# A nanobody against an acidic surface of methylmalonyl-CoA mutase

One glutamate on a helix of the target, methylmalonyl-CoA mutase, was a meeting point for the starting nanobody's binding loops, CDR1, CDR2 and CDR3. Nothing was measured: every structure and outcome described here was a computational prediction.

Target sequence: MGGSSAVRVVVAKPGLDGHDRGVKVVVRALRDAGVEVVYTGLRQTPEMVVSAALEEDADAIGLSVLSGAHMTIFSRVMELLAENDARDITVFGGGIIPEADVPELTDMGVAKVFTPGTPTTEISDWVRENVHSLHAGTGSG

Starting nanobody: QLQLVESGGGLVQAGGSMRLSCAASRNVRLVPMGWHRQAPGKQRELVAKIVYLKADYADSVKGRFTISRDNTKNTVYLQMNSLKVEDTAVYYCAAKERRSGEDYWGQGTQVTVSS

The two are predicted to dock like this:
Amino acid sequence: MGGSSAVRVVVAKPGLDGHDRGVKVVVRALRDAGVEVVYTGLRQTPEMVVSAALEEDADAIGLSVLSGAHMTIFSRVMELLAENDARDITVFGGGIIPEADVPELTDMGVAKVFTPGTPTTEISDWVRENVHSLHAGTGSG
Amino acid sequence: QLQLVESGGGLVQAGGSMRLSCAASRNVRLVPMGWHRQAPGKQRELVAKIVYLKADYADSVKGRFTISRDNTKNTVYLQMNSLKVEDTAVYYCAAKERRSGEDYWGQGTQVTVSS
């Protein structure tokens, strides 16, 4: 029975930013590439994002954030994942994130940070290459 | 390993109220949790579910039962009001097990509603 299943990604725009045009373009590109996407919408707290990922059995979380709040948001998401024994969920990010902060995000366990100019095909290719189904091969087959 | 312990069941007259408790062995604030029940000769059915801040209910209990969570005690509650004889069942607490397809379950607590 153990056929492959599509990778499931929760995409969120946490914080106070009310603009989601760019993140919706990324969501569409991921879906067009065969990724199952749960888009949580705007102004999600880290708790809302992680609870959605747990409920949906997500393989990854994509966060679109603005500078200023990004370190706090990513840190809290990583902390919540650890508290729920879910650090195997891949976390990646985009939006307005200072390049100087990327090394610290990587040290936290954030797998990738995309720049605002990154083509959507690069994002979808990265997800298909680097995000793996967490439920494949874990049960009896 | 998550452990769940139910309490609060017993005998109650129809029209009465009862509160069930489910104590978890660790923080379950973000864990999808629910109450199920199994009446004699019937399949186990979902009664109420809580995911973070959102609660959902089976149609047969809407307006009578309320699921809630006290995160300081790692405890989920089922408040049951306006009880009916048809609510008689063993009530089980469940928590979602990520990736395995099987939930964690408590031992169950008997609720008996007498006419």

Residues are numbered sequentially along each chain, not by an antibody scheme. The glutamate, target Glu55, formed a salt bridge with binder Lys49 and lay against binder Pro32, Val51 and Lys96. Binder Leu30 and Tyr52 covered the helical surface around target Ser51, while CDR3 reached the target's loop residues Asp57, Asp85 and Asp88.

## The helical surface and the acidic loops

The first trial was L30M, and my guess from the prediction was that it greatly weakened binding. Leu30, in the binder's CDR1, had rested against target Glu47, Val50, Ser51 and Leu80. With methionine there, the nanobody could not be placed reliably. Methionine is also hydrophobic, but it is unbranched and more flexible, so shape probably mattered at this patch.

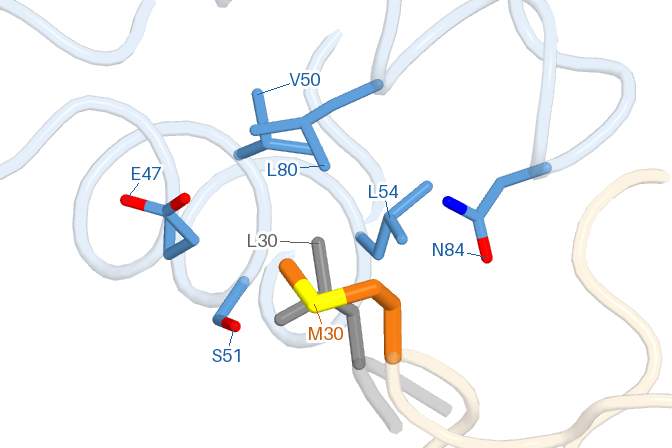
L30M near target Glu47, Val50, Ser51 and Leu80, with the old side chain in gray, the new one in orange and target residues in blue. Throughout, dashed lines are the polar contacts of just the one model drawn; the text goes by what most predictions agree on, which may be fewer bonds.

The predicted consequence of R99N, in CDR3, was stronger binding. Binder Arg99 had formed a salt bridge with target Asp88. Asparagine gave that up for a hydrogen bond through the backbone to target Asp57 and contact with target Leu134 and His135, while binder Leu30 lost touch with target Glu47. The shorter, neutral side chain may have let the loop settle more closely. This variant became the baseline, the design on which further mutations were made.

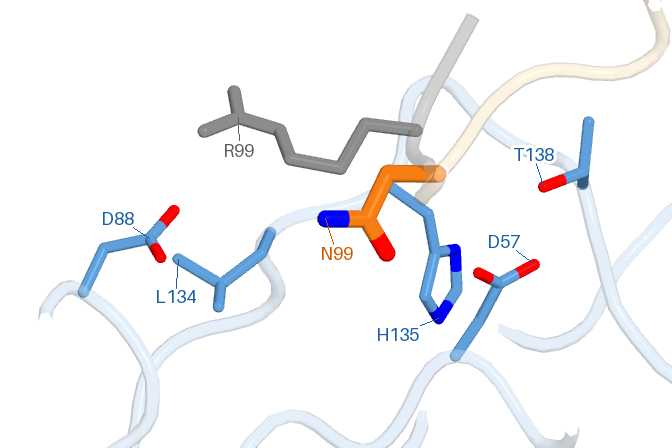
R99N with target Asp57, Asp88, Leu134 and His135.

Once L30H was introduced, the modelled interaction weakened sharply. Binder Leu30 had lain against target Val50, Ser51 and Leu80, but the nanobody now sat differently, with its histidine against target Leu134. A flat, polar ring probably suited the original, largely nonpolar patch poorly. The baseline kept its leucine.

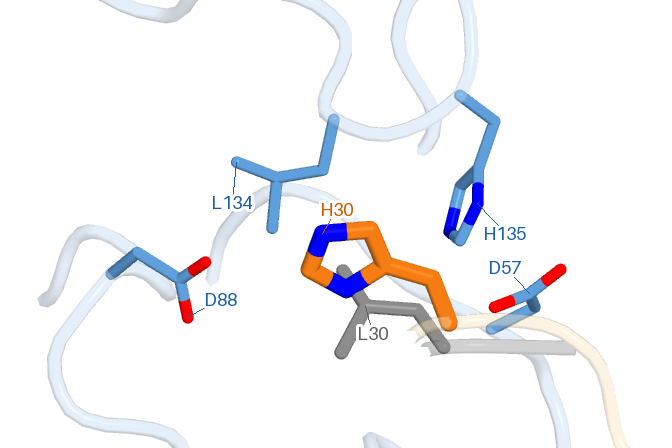
L30H near target Asp57, Asp88, Leu134 and His135, with the old binder laid onto the new pose.

## Around the central glutamate

For V51Y, in CDR2, my reading of the prediction was weaker binding. Both valine and tyrosine touched target Glu55, so the larger side chain found no new partner, and binder Leu30 lost its contact with target Ser51. The added bulk may have nudged the neighboring loop out of place. Valine was retained.

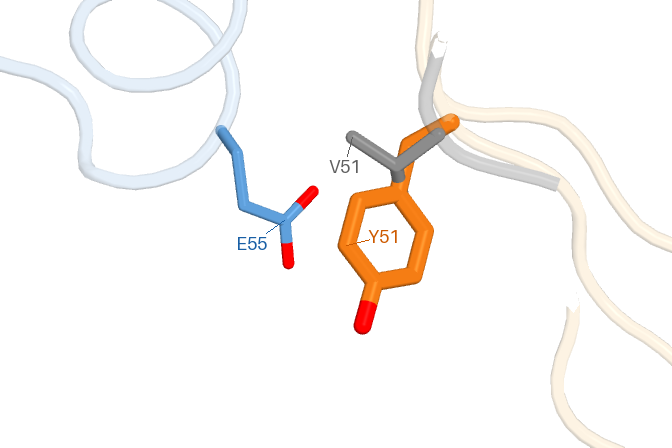
V51Y beside target Glu55.

The computed consequence of K96E, in CDR3, was much weaker binding. Binder Lys96 had lain along target Glu55 and formed a salt bridge with target Asp57, whereas the variant had no dependable docking arrangement. Reversing the charge presumably turned attraction into repulsion beside those acidic residues. The mutation was dropped.

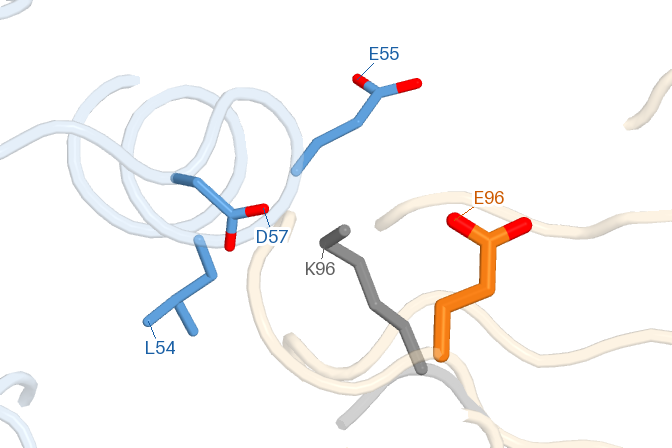
K96E, overlaid on the earlier design's pose, with target Leu54, Glu55 and Asp57.

## The flanks of the site

Once R29E was introduced into CDR1, the predicted interaction strengthened. Binder Arg29 had been close to target Arg76, placing positive charge beside positive charge. The glutamate made no consistent contact with the target, so the gain probably came from relieving repulsion. A mutation can help in this way without adding a bond. R29E joined R99N in the baseline.

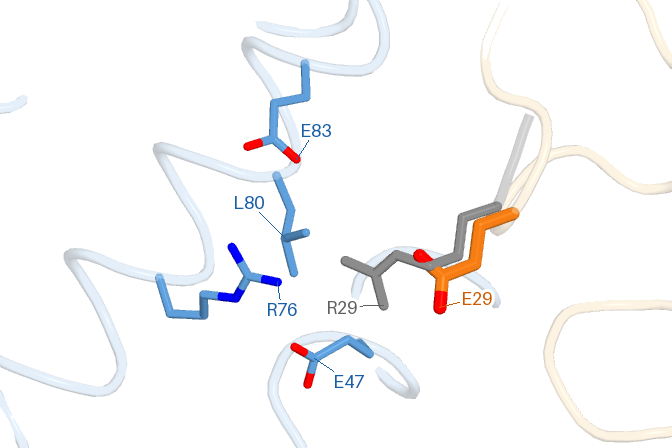
R29E with target Glu47, Arg76, Leu80 and Glu83.

My expectation from the model was that R98Y, in CDR3, severely weakened binding. Binder Arg98 had hydrogen-bonded to the backbone of target Asp85, touched target Ala86 and paired with target Asp88. The tyrosine variant found no convincing position on the target. Arginine offers reach, positive charge and hydrogen-bond donors together, a combination that tyrosine probably could not replace at this acidic loop. Arginine stayed.

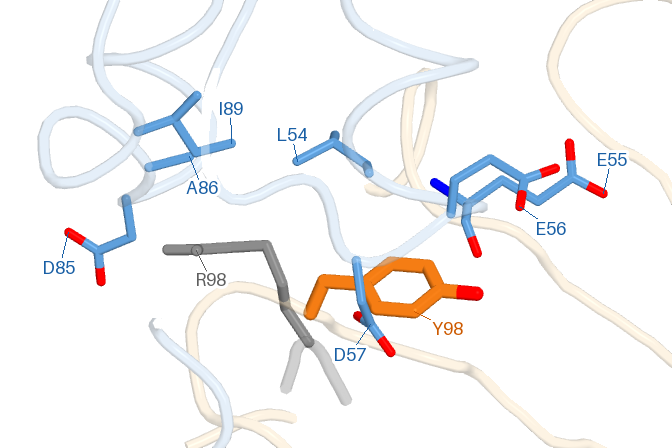
R98Y, overlaid on the earlier design's pose, with target Asp57, Asp85, Ala86 and Ile89.

## Along the helix and at its end

The modelled consequence of K96Y was a large loss of binding strength. Where lysine had bridged to target Asp57 and leaned on target Glu55, tyrosine left the nanobody's placement uncertain. Since tyrosine is neutral, repulsion alone could not explain both mutations at this position, and loss of the lysine's own interactions was a likely common cause. The baseline was unchanged.

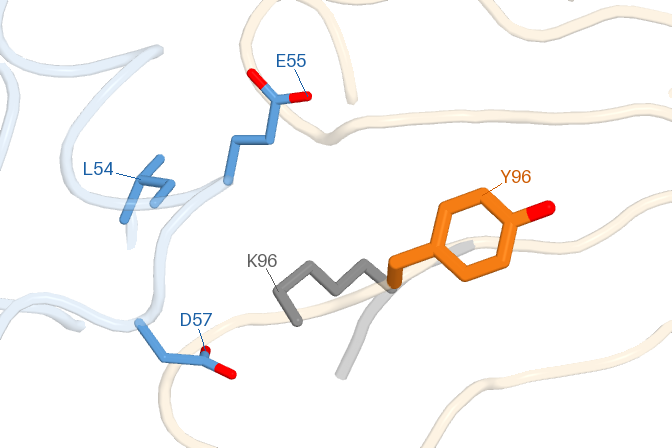
K96Y, superimposed on the earlier design's pose, beside target Leu54, Glu55 and Asp57.

Once L30V was introduced, the predicted interaction persisted at about the same strength. In this baseline, leucine touched target Val50 and Leu80; valine touched target Glu47 and Ser51 instead. Binder Arg26 gained a hydrogen bond to target Asn84, and binder Glu29 gained a salt bridge with target Arg76. However, that glutamate also approached the like charge of target Glu47, and binder Tyr52 lost contact with target Ser51.

These gains and losses may have cancelled. A smaller branched hydrocarbon appeared acceptable, but it brought no clear advantage and was not carried forward.

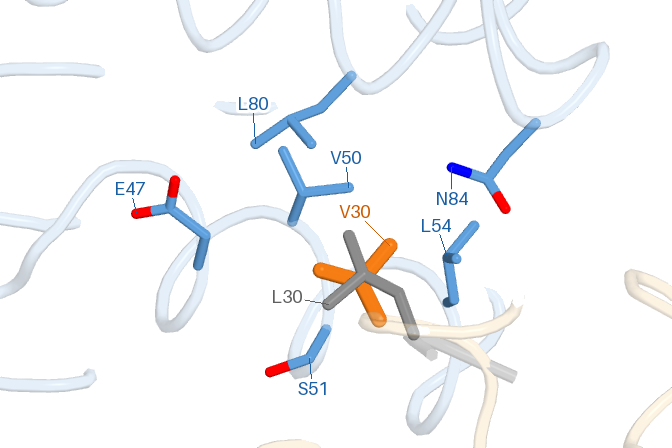
L30V with target Glu47, Val50, Ser51, Leu80 and Asn84.

My guess from the computation was that L30N made binding far weaker. Leucine's contacts with target Val50 and Leu80 gave way to a complex with no well-defined arrangement. Asparagine resembles leucine in size and branching but ends in a polar amide, which was probably costly to bury against those hydrocarbon side chains. Leucine remained.

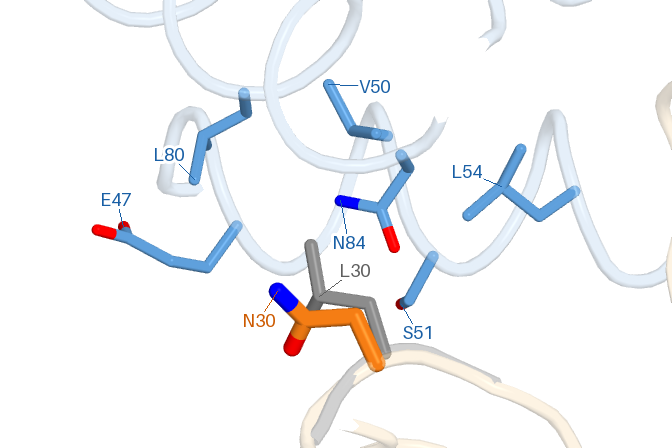
L30N, overlaid on the earlier design's pose, near target Val50, Ser51, Leu54 and Leu80.

The predicted consequence of K96R was greatly weakened binding. Arginine preserved the salt bridge with target Asp57 but lost the lysine's contact with target Glu55. Positive charge was therefore not enough. Lysine's slimmer end may have fitted where arginine's broad one could not, although the contacts did not fully explain so large a drop. The baseline kept lysine.

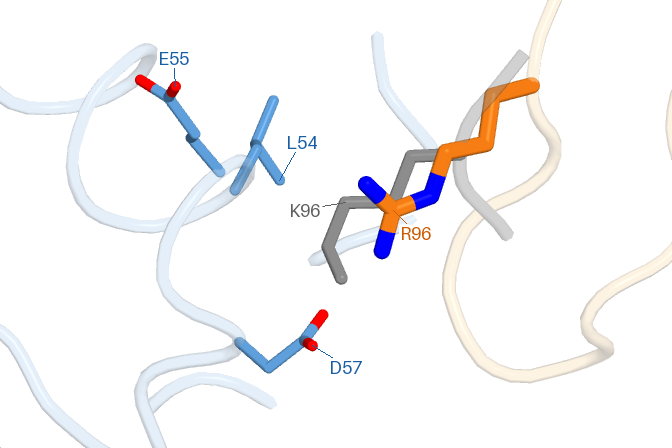
K96R with target Leu54, Glu55 and Asp57.

Once Y52R was introduced into CDR2, the computed interaction became much weaker. Binder Tyr52 had covered target Glu47, Met48 and Ser51, and with arginine no trustworthy binding mode emerged. A positive charge might seem attractive near a glutamate, but the ring's broad surface against the helix was apparently worth more. Tyrosine was kept.

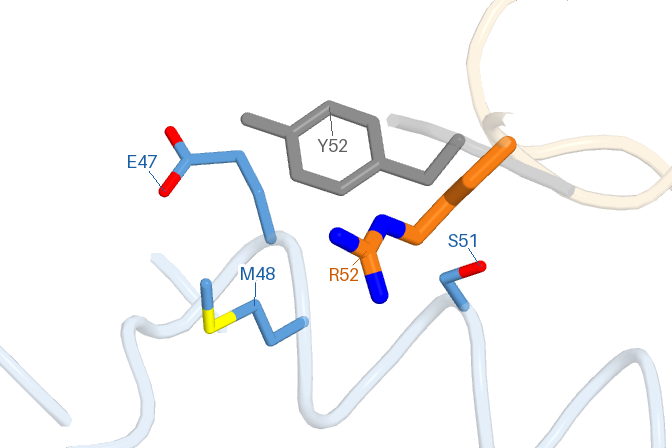
Y52R with target Glu47, Met48 and Ser51.

For P32N, in CDR1, I read the prediction as a steep fall in binding strength. Binder Pro32 had rested on target Glu55, while asparagine held no lasting contact. The effect extended to CDR3: binder Lys96 lost both its contact with target Glu55 and its salt bridge with target Asp57, and binder Asn99 came away from target Leu134. Proline restricts the backbone, so it may have helped hold the adjoining loops in position. It stayed in the baseline.

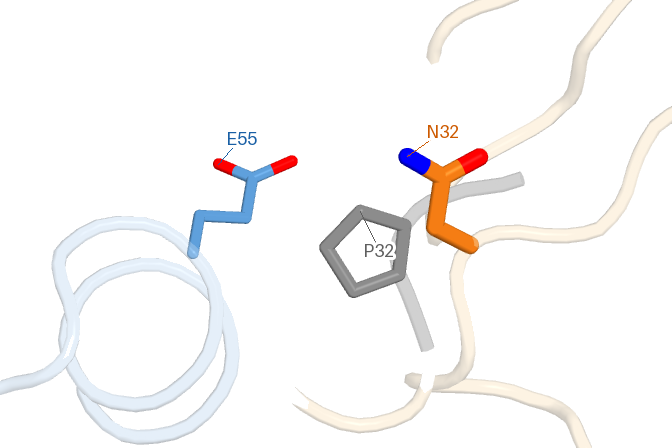
P32N beside target Glu55.

The expected consequence of L30T was far weaker binding. Leucine had met target Val50 and Leu80, but the threonine variant could not be docked with any certainty. Threonine has nearly the shape of valine, with a hydroxyl in place of one methyl group. Because valine had been tolerated, the comparison pointed to polarity as the likely problem. The mutation was set aside.

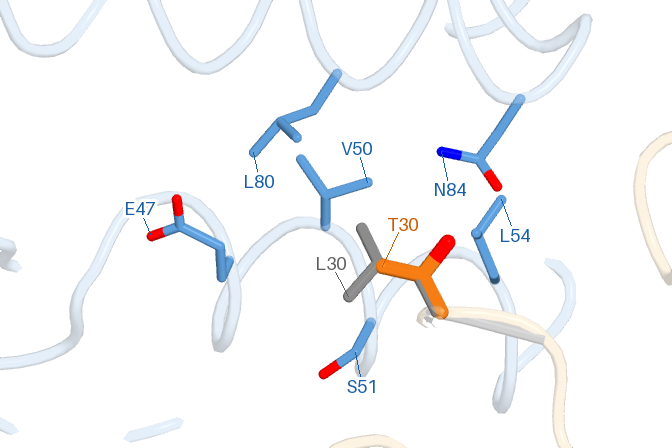
L30T, superimposed on the earlier design's pose, near target Glu47, Val50, Ser51 and Leu80.

## CDR3 and the target's loops

Once N99R restored the starting residue, the modelled interaction weakened. In the baseline, binder Asn99 made a backbone hydrogen bond to target Asp57, touched target Leu134 and His135, and shared a backbone-to-backbone hydrogen bond with target Ala136. Arginine exchanged these for its old salt bridge with target Asp88. The preference for asparagine thus held with R29E present, perhaps because close seating of the loop outweighed the charge pair. Asparagine was retained.

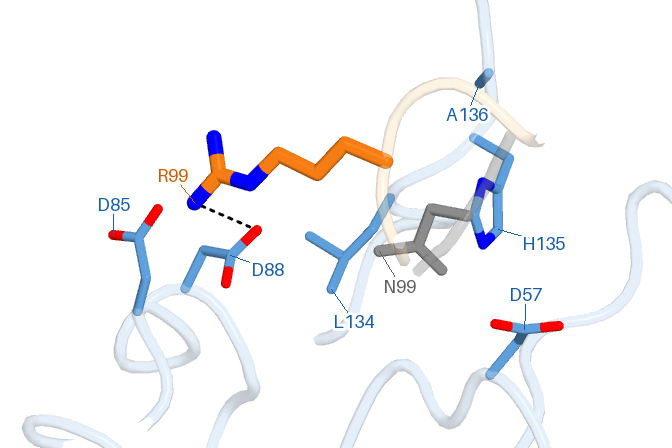
N99R with target Asp57, Asp88, Leu134, His135 and Ala136.

## The interface as a whole

The best design carried R29E and R99N. It was predicted to bind far better than the starting nanobody, and its interface was modelled with confidence.

Final nanobody: QLQLVESGGGLVQAGGSMRLSCAASRNVELVPMGWHRQAPGKQRELVAKIVYLKADYADSVKGRFTISRDNTKNTVYLQMNSLKVEDTAVYYCAAKERNSGEDYWGQGTQVTVSS

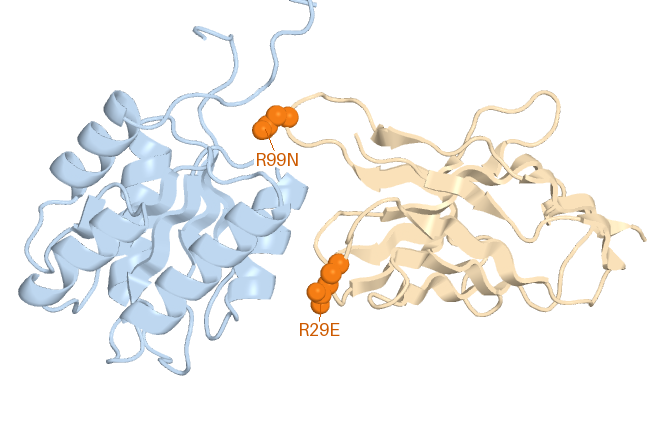
The final complex, with the target in pale blue, the binder in pale orange and the side chains changed by R29E and R99N as orange spheres.

On the target's helices, the predictions favored a branched, nonpolar side chain at binder position 30, either leucine or valine, and the tyrosine ring at 52. Around target Glu55, they favored binder Pro32, a compact Val51 and specifically lysine at 96, which also reached target Asp57. Binder Lys49 supplied a salt bridge there but was never varied. Against the target's loops, they favored arginine at binder position 98 and the smaller, neutral asparagine at 99.

The predictions disfavored methionine or polar residues at binder position 30, a bulky ring at 51, and every replacement tried at 32, 52, 96 and 98. Although the site was acidic, they did not reward positive charge everywhere: binder position 29, near target Arg76, did better with glutamate, and arginine was also the poorer choice at 52, 96 and 99.